Scientist: The target is a SWIB domain-containing protein from Verrucomicrobiota: MGEESSQTKTKRQPSAAFSKPVQPDEKLAAIIGHEPLPRTEITRKLWEYIRSHNLQDPAQKTFIKADDKLKEVFDGRDRVNMFEMTKLVFNHVSK

The starting binder is a nanobody: EVQLVESGGGVVQPGGSLRLSCVASRIFTEDSMMAWYRQTPGNQRDWLATIIFEVIEIYADSVKGRFTVSRDNAKNTVYLQMNSLRPEDTALYYCRDMPSNYWGQGTLVTVSS

A model of the two together, with the target as the first chain:
């Protein structure tokens, strides 16, 4: 039920667009795996990785310090603010 | 440009609870990222919590387990539920729209016996 094919609803609400799985590229997949996932799940897995590897900057916990894998997703940057991180991560999924 | 209005501050006894609200002038999208900070006189603003989508909640150690951030996109509002309040939680509390880097005016919380 709940089909996305309704013509009067082709201008879908943003929530439907955010629930569709997107495909991580190879750089992001090295962190969260190759499964297509909704953006919310990609973000959840990313934060699991960040917490488990202690990647928040202890001096400013709103910043994330990249390890080698995350640096590829950060386009070579060593340290990014968490909102910048979210933007960078979603450059690494299929459109 | 984003305008943010905090409310819900007040005077409360230690151990008490308050719920702060932050109403935004524009509609939140599901990928919006909102944060709460607080400031005491003479100090920089301290980050407390961030909410991403409606489901990812990130907390500073000082408030983890006592404060809960939440969001209601239909009302363009972010909340901070503060429980087990302590005198050191006395501060001016701000919400922040992290993408646009706009701040609200702040709402004062005073915890005193």
């Amino acid at each position: 039920m709940g089909e996305e094919s309704s013509q009067t609803k082709t201008k879908r609400q943003p929530s439907a667009a955010f629930s569709k799985p997107v495909q991580p590229d190879e750089k992001l997949a090295a962190i969260i795996g190759h499964e297509p996932l909704p953006r919310t799940e990609i973000t959840r897995k990313l934060w699991e990785y960040i917490r488990s590897h202690n990647l928040q900057d202890p001096a400013q916990k709103t910043f994330i310090k990249a390890d080698d894998k995350l640096k590829e997703v950060f386009d070579g940057r060593d340290r990014v603010n968490m909102f910048e991180m979210t933007k960078l991560v979603f450059n690494h999924v299929s459109k | 440009e984003v305008q943010l209005v905090e409310s819900g501050g007040g005077v409360v006894q230690p151990g008490g609870s308050l719920r702060l609200s932050c109403v935004a002038s524009r509609i939140f999208t599901e990928d919006s990222m909102m944060a709460w900070y607080r400031q005491t006189p003479g100090n920089q603003r301290d980050w407390l919590a961030t909410i991403i989508f409606e489901v990812i909640e990130i907390y500073a150690d000082s408030v983890k387990g006592r404060f809960t951030v939440s969001r209601d996109n239909a009302k363009n509002t972010v909340y901070l539920q503060m429980n087990s309040l302590r005198p050191e939680d006395t501060a001016l509390y701000y919400c922040r729209d992290m993408p646009s880097n706009y701040w609200g005016q702040g709402t004062l919380v005073t915890v005193s016996s």

How does it sit?

Colleague: These structures and outcomes all come from prediction, so real binding may differ. Numbering runs sequentially along each chain. The binder's CDR2 lies against target T40, T43, W47, R51, M82 and F90. CDR1 reaches target F18, M82 and F83, CDR3 touches target M82, and framework D61 forms a salt bridge with target K61. Below, mutated positions are the binder's, and the residues they touch are the target's.

Scientist: What about D to T at position 31 in CDR1 and V to F at position 55 in CDR2? D31 grazes F18, and V55 grazes R44.

Colleague: The pair is predicted to be neutral, so the start remains the working design. F55 rests against T40 and R44, while T31 finds no stable partner.

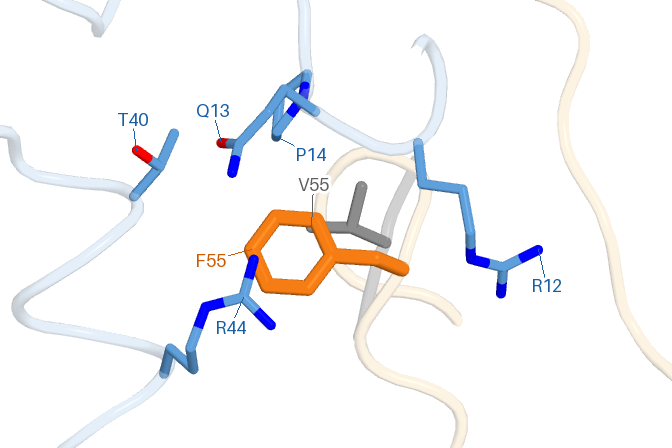
V to F at position 55 near target T40 and R44, with the old side chain gray, the new orange and target residues blue. Dashes in these pictures mark polar contacts in a single prediction; some don't hold up in repeat predictions, and the text doesn't count them.

Scientist: And E to I at position 30 with F to L at position 53? E30 touches F18, and F53 covers T40, T43 and F90.

Colleague: That design is inferior by the score. The binder shifts and I30 adds R39, but L53 loses F90, perhaps because leucine is too short.

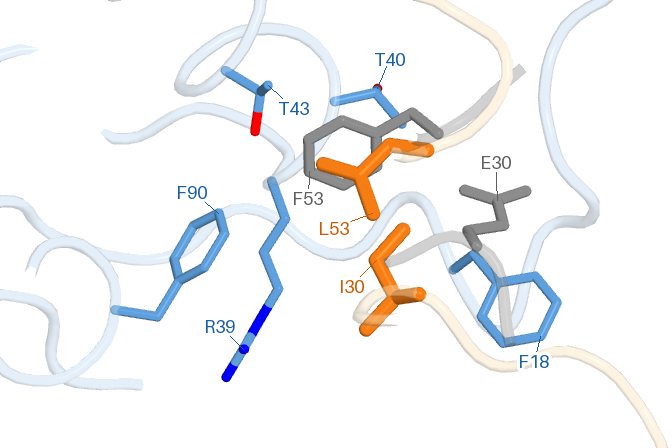
E to I at position 30 and F to L at position 53 near target F18, R39 and F90, with the old binder overlaid on the new pose.

Scientist: Take V to E at position 55 and I to R at position 56. V55 lies near R44, and I56 on T43.

Colleague: This is computed to be strongly unfavorable, with no reliable placement of the binder. Two charges may suit this helix face poorly, particularly an arginine near R44.

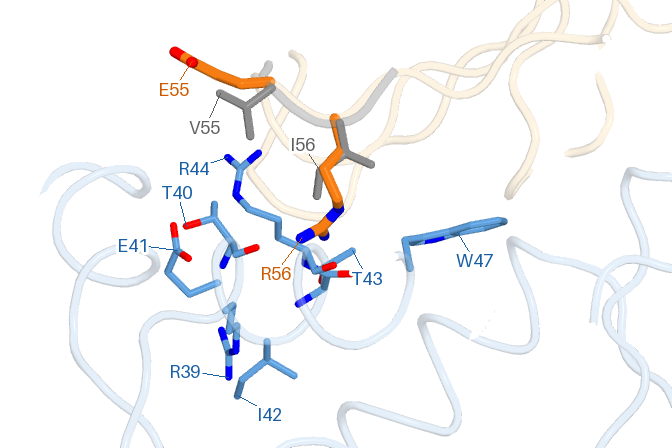
V to E at position 55 and I to R at position 56, overlaid on the earlier pose near target T43 and R44.

Scientist: How about F to M at position 53 and I to V at position 56? F53 meets T40, T43 and F90, and I56 meets T43.

Colleague: Together they are predicted to be beneficial, giving a new working design. In a shifted pose, M53 keeps those partners and adds F18 and R39, while V56 touches T43 and W47. Flexible methionine may follow this hollow better than a rigid ring, though the mutations share the credit.

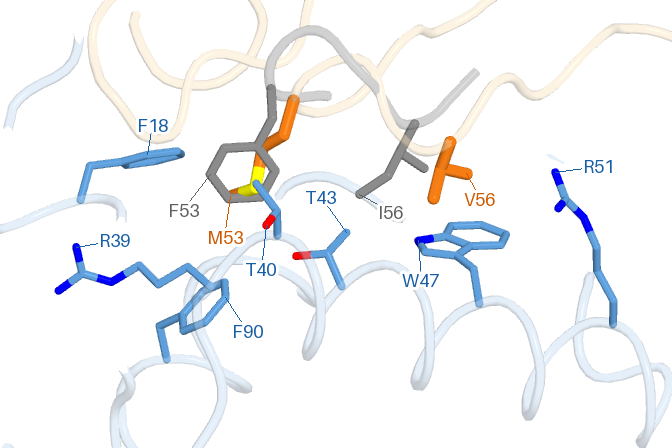
F to M at position 53 and I to V at position 56 among target F18, R39, T43, W47 and F90.

Scientist: Consider I to K at position 27 and I to F at position 58. I27, in CDR1, has no regular partner, while I58, in CDR2, touches W47 and M82.

Colleague: The result is far inferior by the score, and the pose is uncertain. Crowding by the ring at 58 is plausible, but the lysine could contribute.

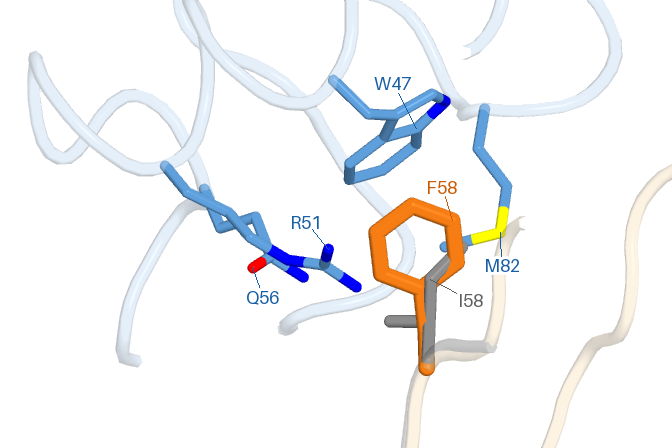
I to F at position 58, overlaid on the earlier pose near target W47 and M82.

Scientist: What of V to S at position 55 and V to I at position 56? V55 now touches T40 and R44, and V56 touches T43 and W47.

Colleague: These are predicted to be neutral and are not kept. S55 hydrogen-bonds to R44 and I56 meets T43 and R44, but the binder moves and its E57 loses a backbone hydrogen bond to R51. Gains and losses may cancel.

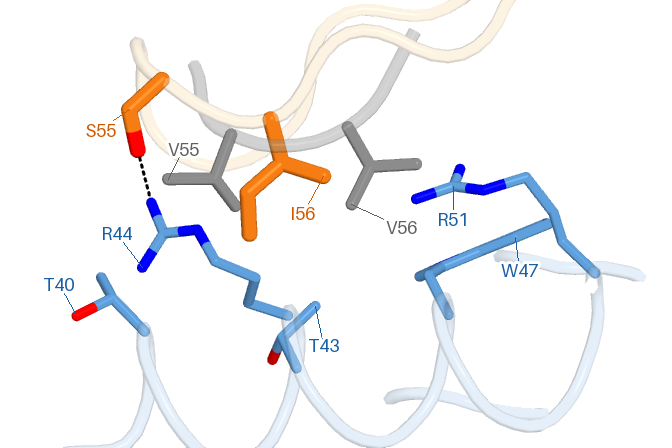
V to S at position 55 and V to I at position 56 beside target T43 and R44.

Scientist: And M to W at position 53 with V to D at position 56? M53 lies between F18, F90 and the T43 helix, and V56 against T43 and W47.

Colleague: They are predicted to be severely deleterious. The pose changes, W53 only brushes F18, and D56 loses W47. Tryptophan probably overfills the hollow, and aspartate is a poor partner for an aromatic face.

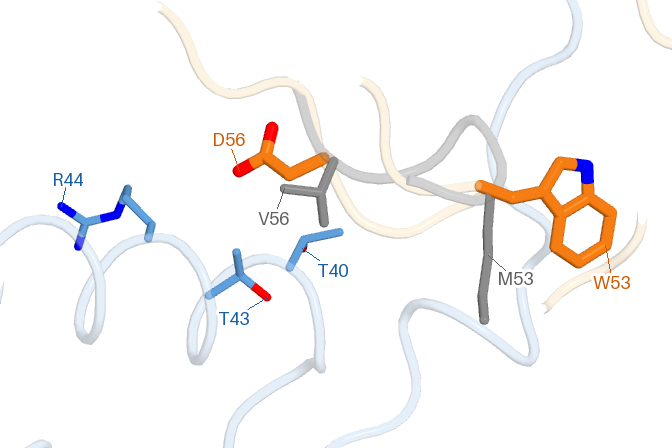
M to W at position 53 and V to D at position 56 near target T40, T43 and R44, with the old binder overlaid on the new pose.

Scientist: Suppose E to V at position 30 and I to N at position 58. E30 hydrogen-bonds to S15 and touches F18, while I58 spans W47 and M82.

Colleague: That is computed to be unfavorable. V30 trades S15 for R39. N58 keeps its neighbors and hydrogen-bonds to R51, but that may not repay putting an amide between greasy side chains.

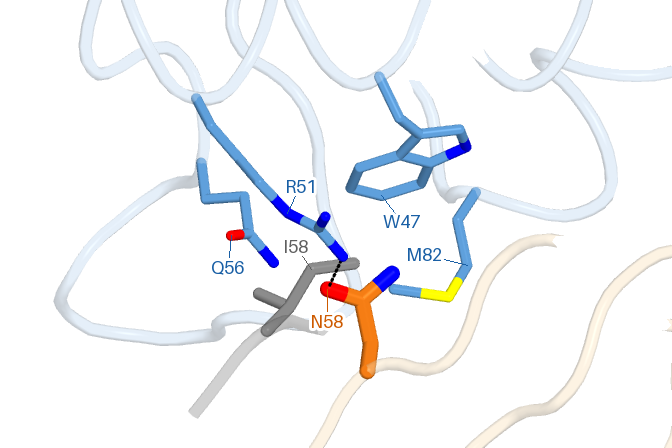
I to N at position 58 among target W47, R51 and M82.

Scientist: What about E to N at position 30, by S15 and F18, and V to Q at position 56, by T43 and W47?

Colleague: By the score, it is inferior. Both new residues keep those partners, yet the binder shifts, parting its M53 from T40, V55 from R44 and E57 from R51. The longer, polar glutamine may unsettle CDR2.

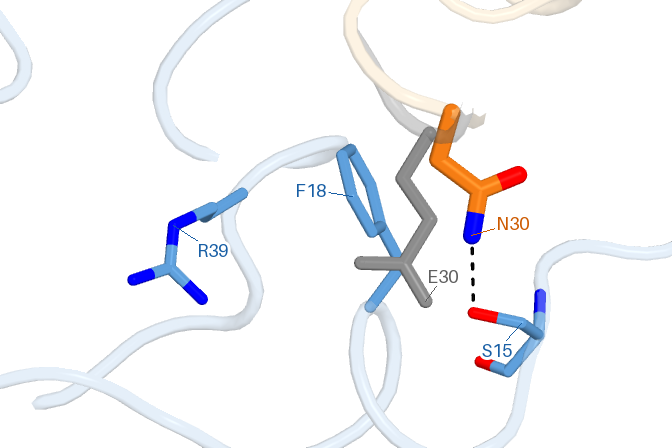
E to N at position 30 beside target S15 and F18.

Scientist: Then D to E at position 31 and T to L at position 50? D31 skims F18, and T50, at the base of CDR2, touches M82.

Colleague: The combination is predicted to be deleterious. E31 has no lasting contact. L50 adds F83, but binder P99 loses it and E30 loses S15, so the extra bulk may just displace other contacts.

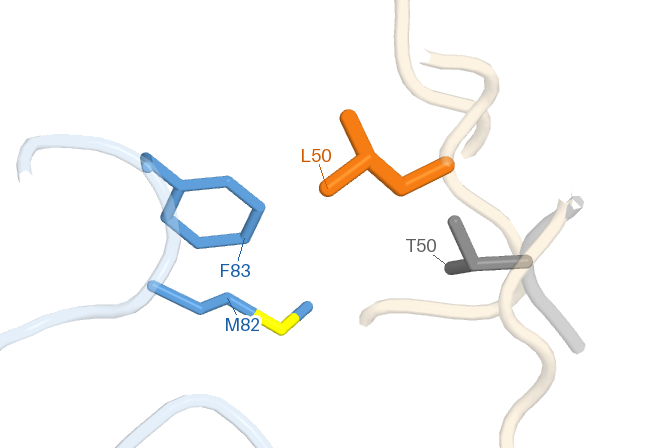
T to L at position 50 beside target M82 and F83.

Scientist: How do V to L at position 56 and E to D at position 57 fare? V56 touches T43 and W47, and E57's backbone bonds to R51.

Colleague: They come out neutral in the prediction and are left behind. L56 keeps only T43, D57 loses R51, and the salt bridge to target K61 goes. The contacts don't explain why this costs so little.

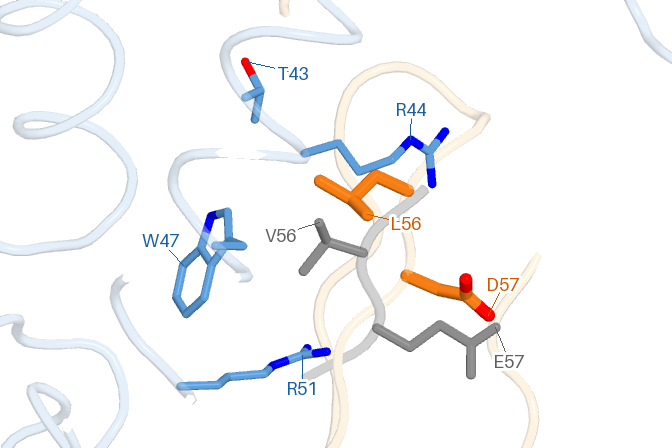
V to L at position 56 and E to D at position 57 near target T43, W47 and R51.

Scientist: Take M to V at position 33 in CDR1 and M to E at position 53. M33 covers M82 and F83, and M53 reaches from T43 to F18 and F90.

Colleague: The computed effect is unfavorable. V33 keeps only F83, and E53 hydrogen-bonds to T43 but leaves both aromatic rings. Lost nonpolar contact is the likely cost.

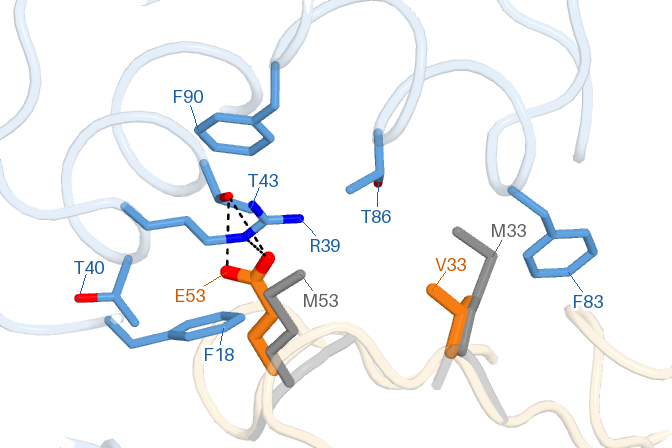
M to V at position 33 and M to E at position 53 near target T43 and F83, with the old binder overlaid on the new pose.

Scientist: And I to W at position 27 with I to T at position 52? I27 has no partner, while I52, in CDR2, touches W47.

Colleague: This design is level by the score, so the working design stands. Neither new residue holds a contact. The pose shifts, and binder E54 meets F18 and T40 while D31 meets F83, possibly compensating.

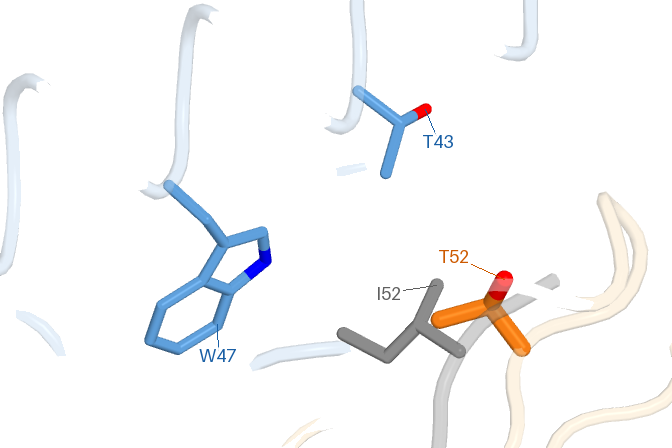
I to T at position 52 near target T43 and W47.

Scientist: What about M to L at position 53 and Y to T at position 59? M53 touches F18, R39, T40, T43 and F90, and Y59 just reaches K61.

Colleague: These are computed to be highly unfavorable. T59 still grazes K61, but L53 retains only T40 and T43. Leucine again misses F90, suggesting that reach matters, though losing the tyrosine may also hurt.

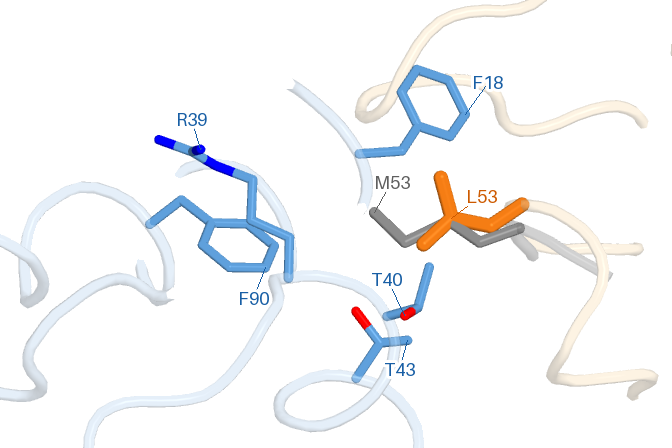
M to L at position 53 among target F18, T40, T43 and F90.

Scientist: Consider T to Y at position 50, which touches M82, and I to D at position 52, which touches W47.

Colleague: The pair is predicted to be strongly deleterious, and no dependable pose emerges. Tyrosine may be too large there, and aspartate may bury a charge.

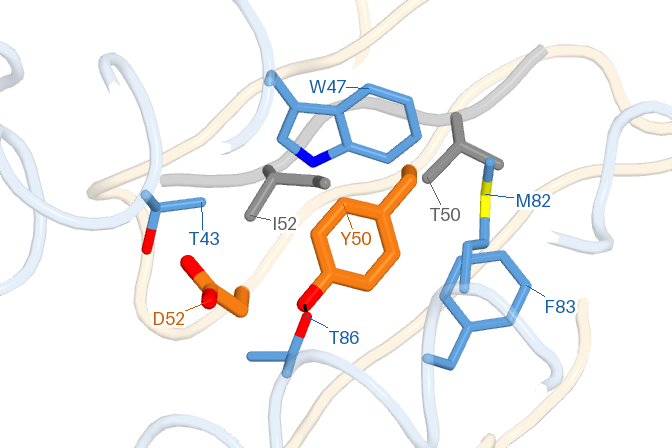
T to Y at position 50 and I to D at position 52 near target W47 and M82.

Scientist: And D to F at position 31, grazing F18, with I to W at position 58, against W47 and M82?

Colleague: It is far inferior by the score, despite added contacts. F31 reaches T86 and F90, while W58 adds R51 and hydrogen-bonds to target Q56. Contacts alone don't explain this, but both aromatics at 58 appear in poor designs, hinting at limited room.

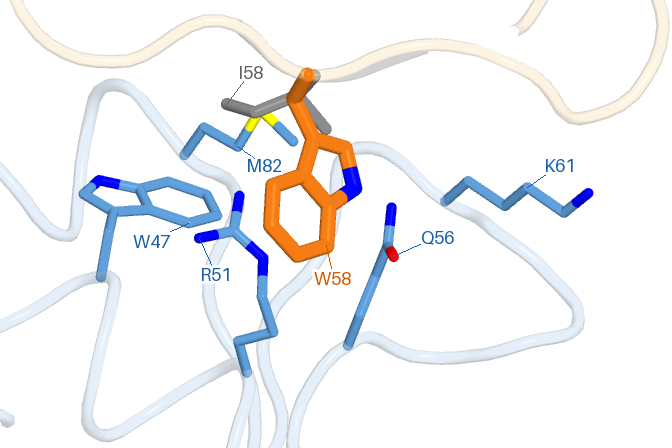
I to W at position 58 among target W47, R51, Q56 and M82.

Scientist: How about M to F at position 33 and I to V at position 58? M33 touches M82 and F83, and I58 touches W47 and M82.

Colleague: This is computed to be favorable and becomes the working design, although binder E30 loses its bond to S15. F33 lies against F83 and T86, and V58 keeps both partners. Aromatic contact and a compact fit may each help, but neither is tested alone.

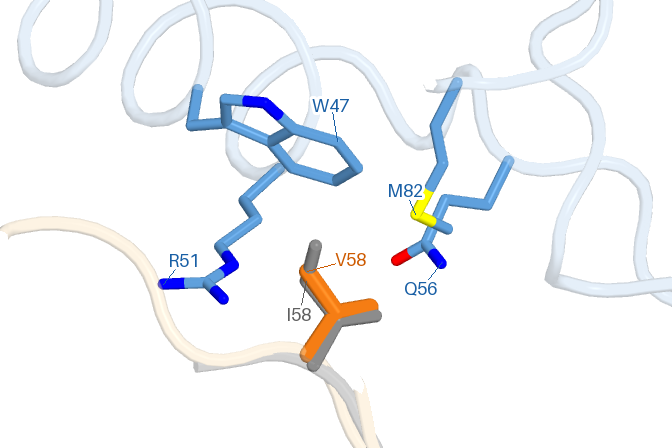
I to V at position 58 beside target W47 and M82.

Scientist: In CDR3, what about M to W at position 98 and P to T at position 99? M98 now has no stable partner, and P99 touches F83.

Colleague: The predicted effect is neutral, and neither is kept. W98 takes up F83 as T99 nearly leaves it, apparently an even exchange.

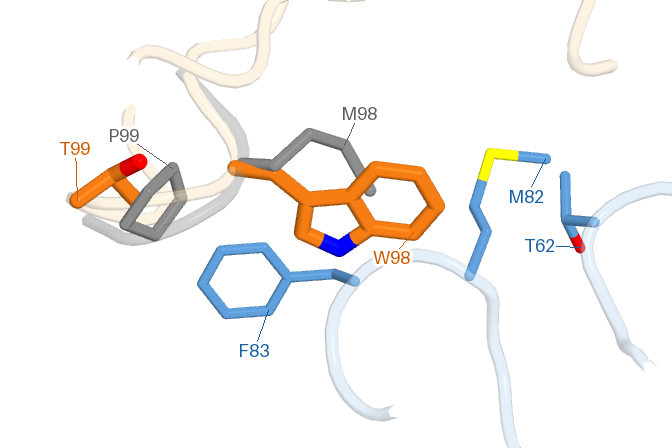
M to W at position 98 and P to T at position 99 near target F83.

Scientist: And I to T at position 52 with M to Y at position 53? I52 touches W47, and M53 touches F18, T40, T43 and F90.

Colleague: They are predicted to be severely deleterious, leaving the binder's placement unresolved. T52 was tolerated in an earlier design, so suspicion falls on the bulky, polar-tipped tyrosine.

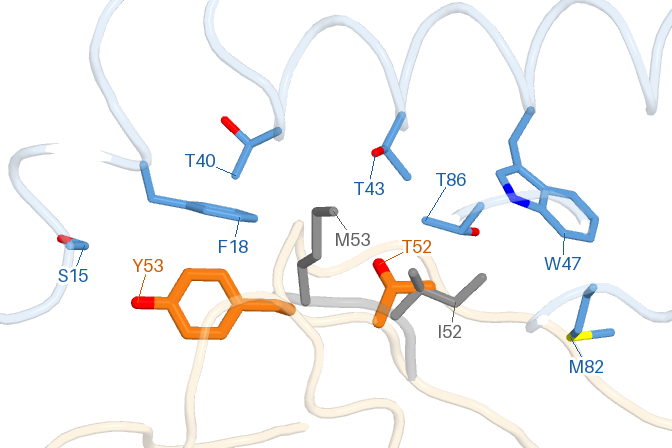
I to T at position 52 and M to Y at position 53, overlaid on the earlier pose near target F18, T43 and W47.

Scientist: Which design is best overall?

Colleague: The one carrying F33, M53, V56 and V58, which is far superior to the start by the score and has a confidently predicted interface: EVQLVESGGGVVQPGGSLRLSCVASRIFTEDSFMAWYRQTPGNQRDWLATIIMEVVEVYADSVKGRFTVSRDNAKNTVYLQMNSLRPEDTALYYCRDMPSNYWGQGTLVTVSS

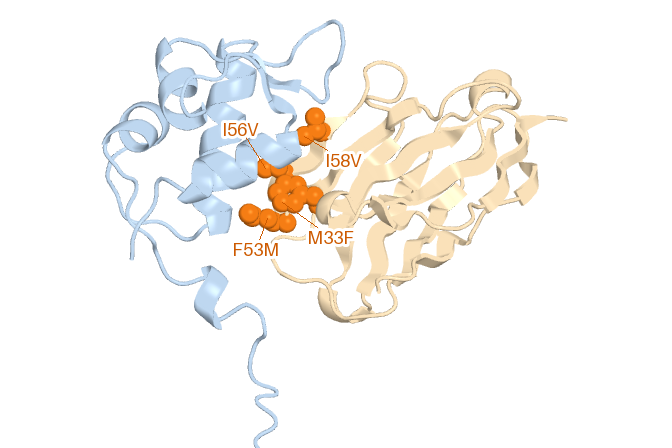
The final complex, with the target pale blue, the binder pale orange and side chains that differ from the start as orange spheres.

Scientist: What does this target want from a binder?

Colleague: The predictions favor a closely fitted, mostly nonpolar surface. Position 53 does best with flexible methionine, reaching target F18, T40, T43 and F90. Compact valines at 56 and 58 flank target W47, phenylalanine at 33 meets target F83 and T86, and small threonine suits 50, against target M82. Binder E57's backbone bond to target R51 and D61's salt bridge to target K61 line the edge, while 55 and CDR3 tolerate some change.

The predictions disfavor leucine, glutamate, tyrosine or tryptophan at 53, polar or charged residues at 56, aromatics or asparagine at 58, and larger residues at 50. Because mutations come in pairs, each preference is an inference, and extra contacts alone do not ensure better predicted binding.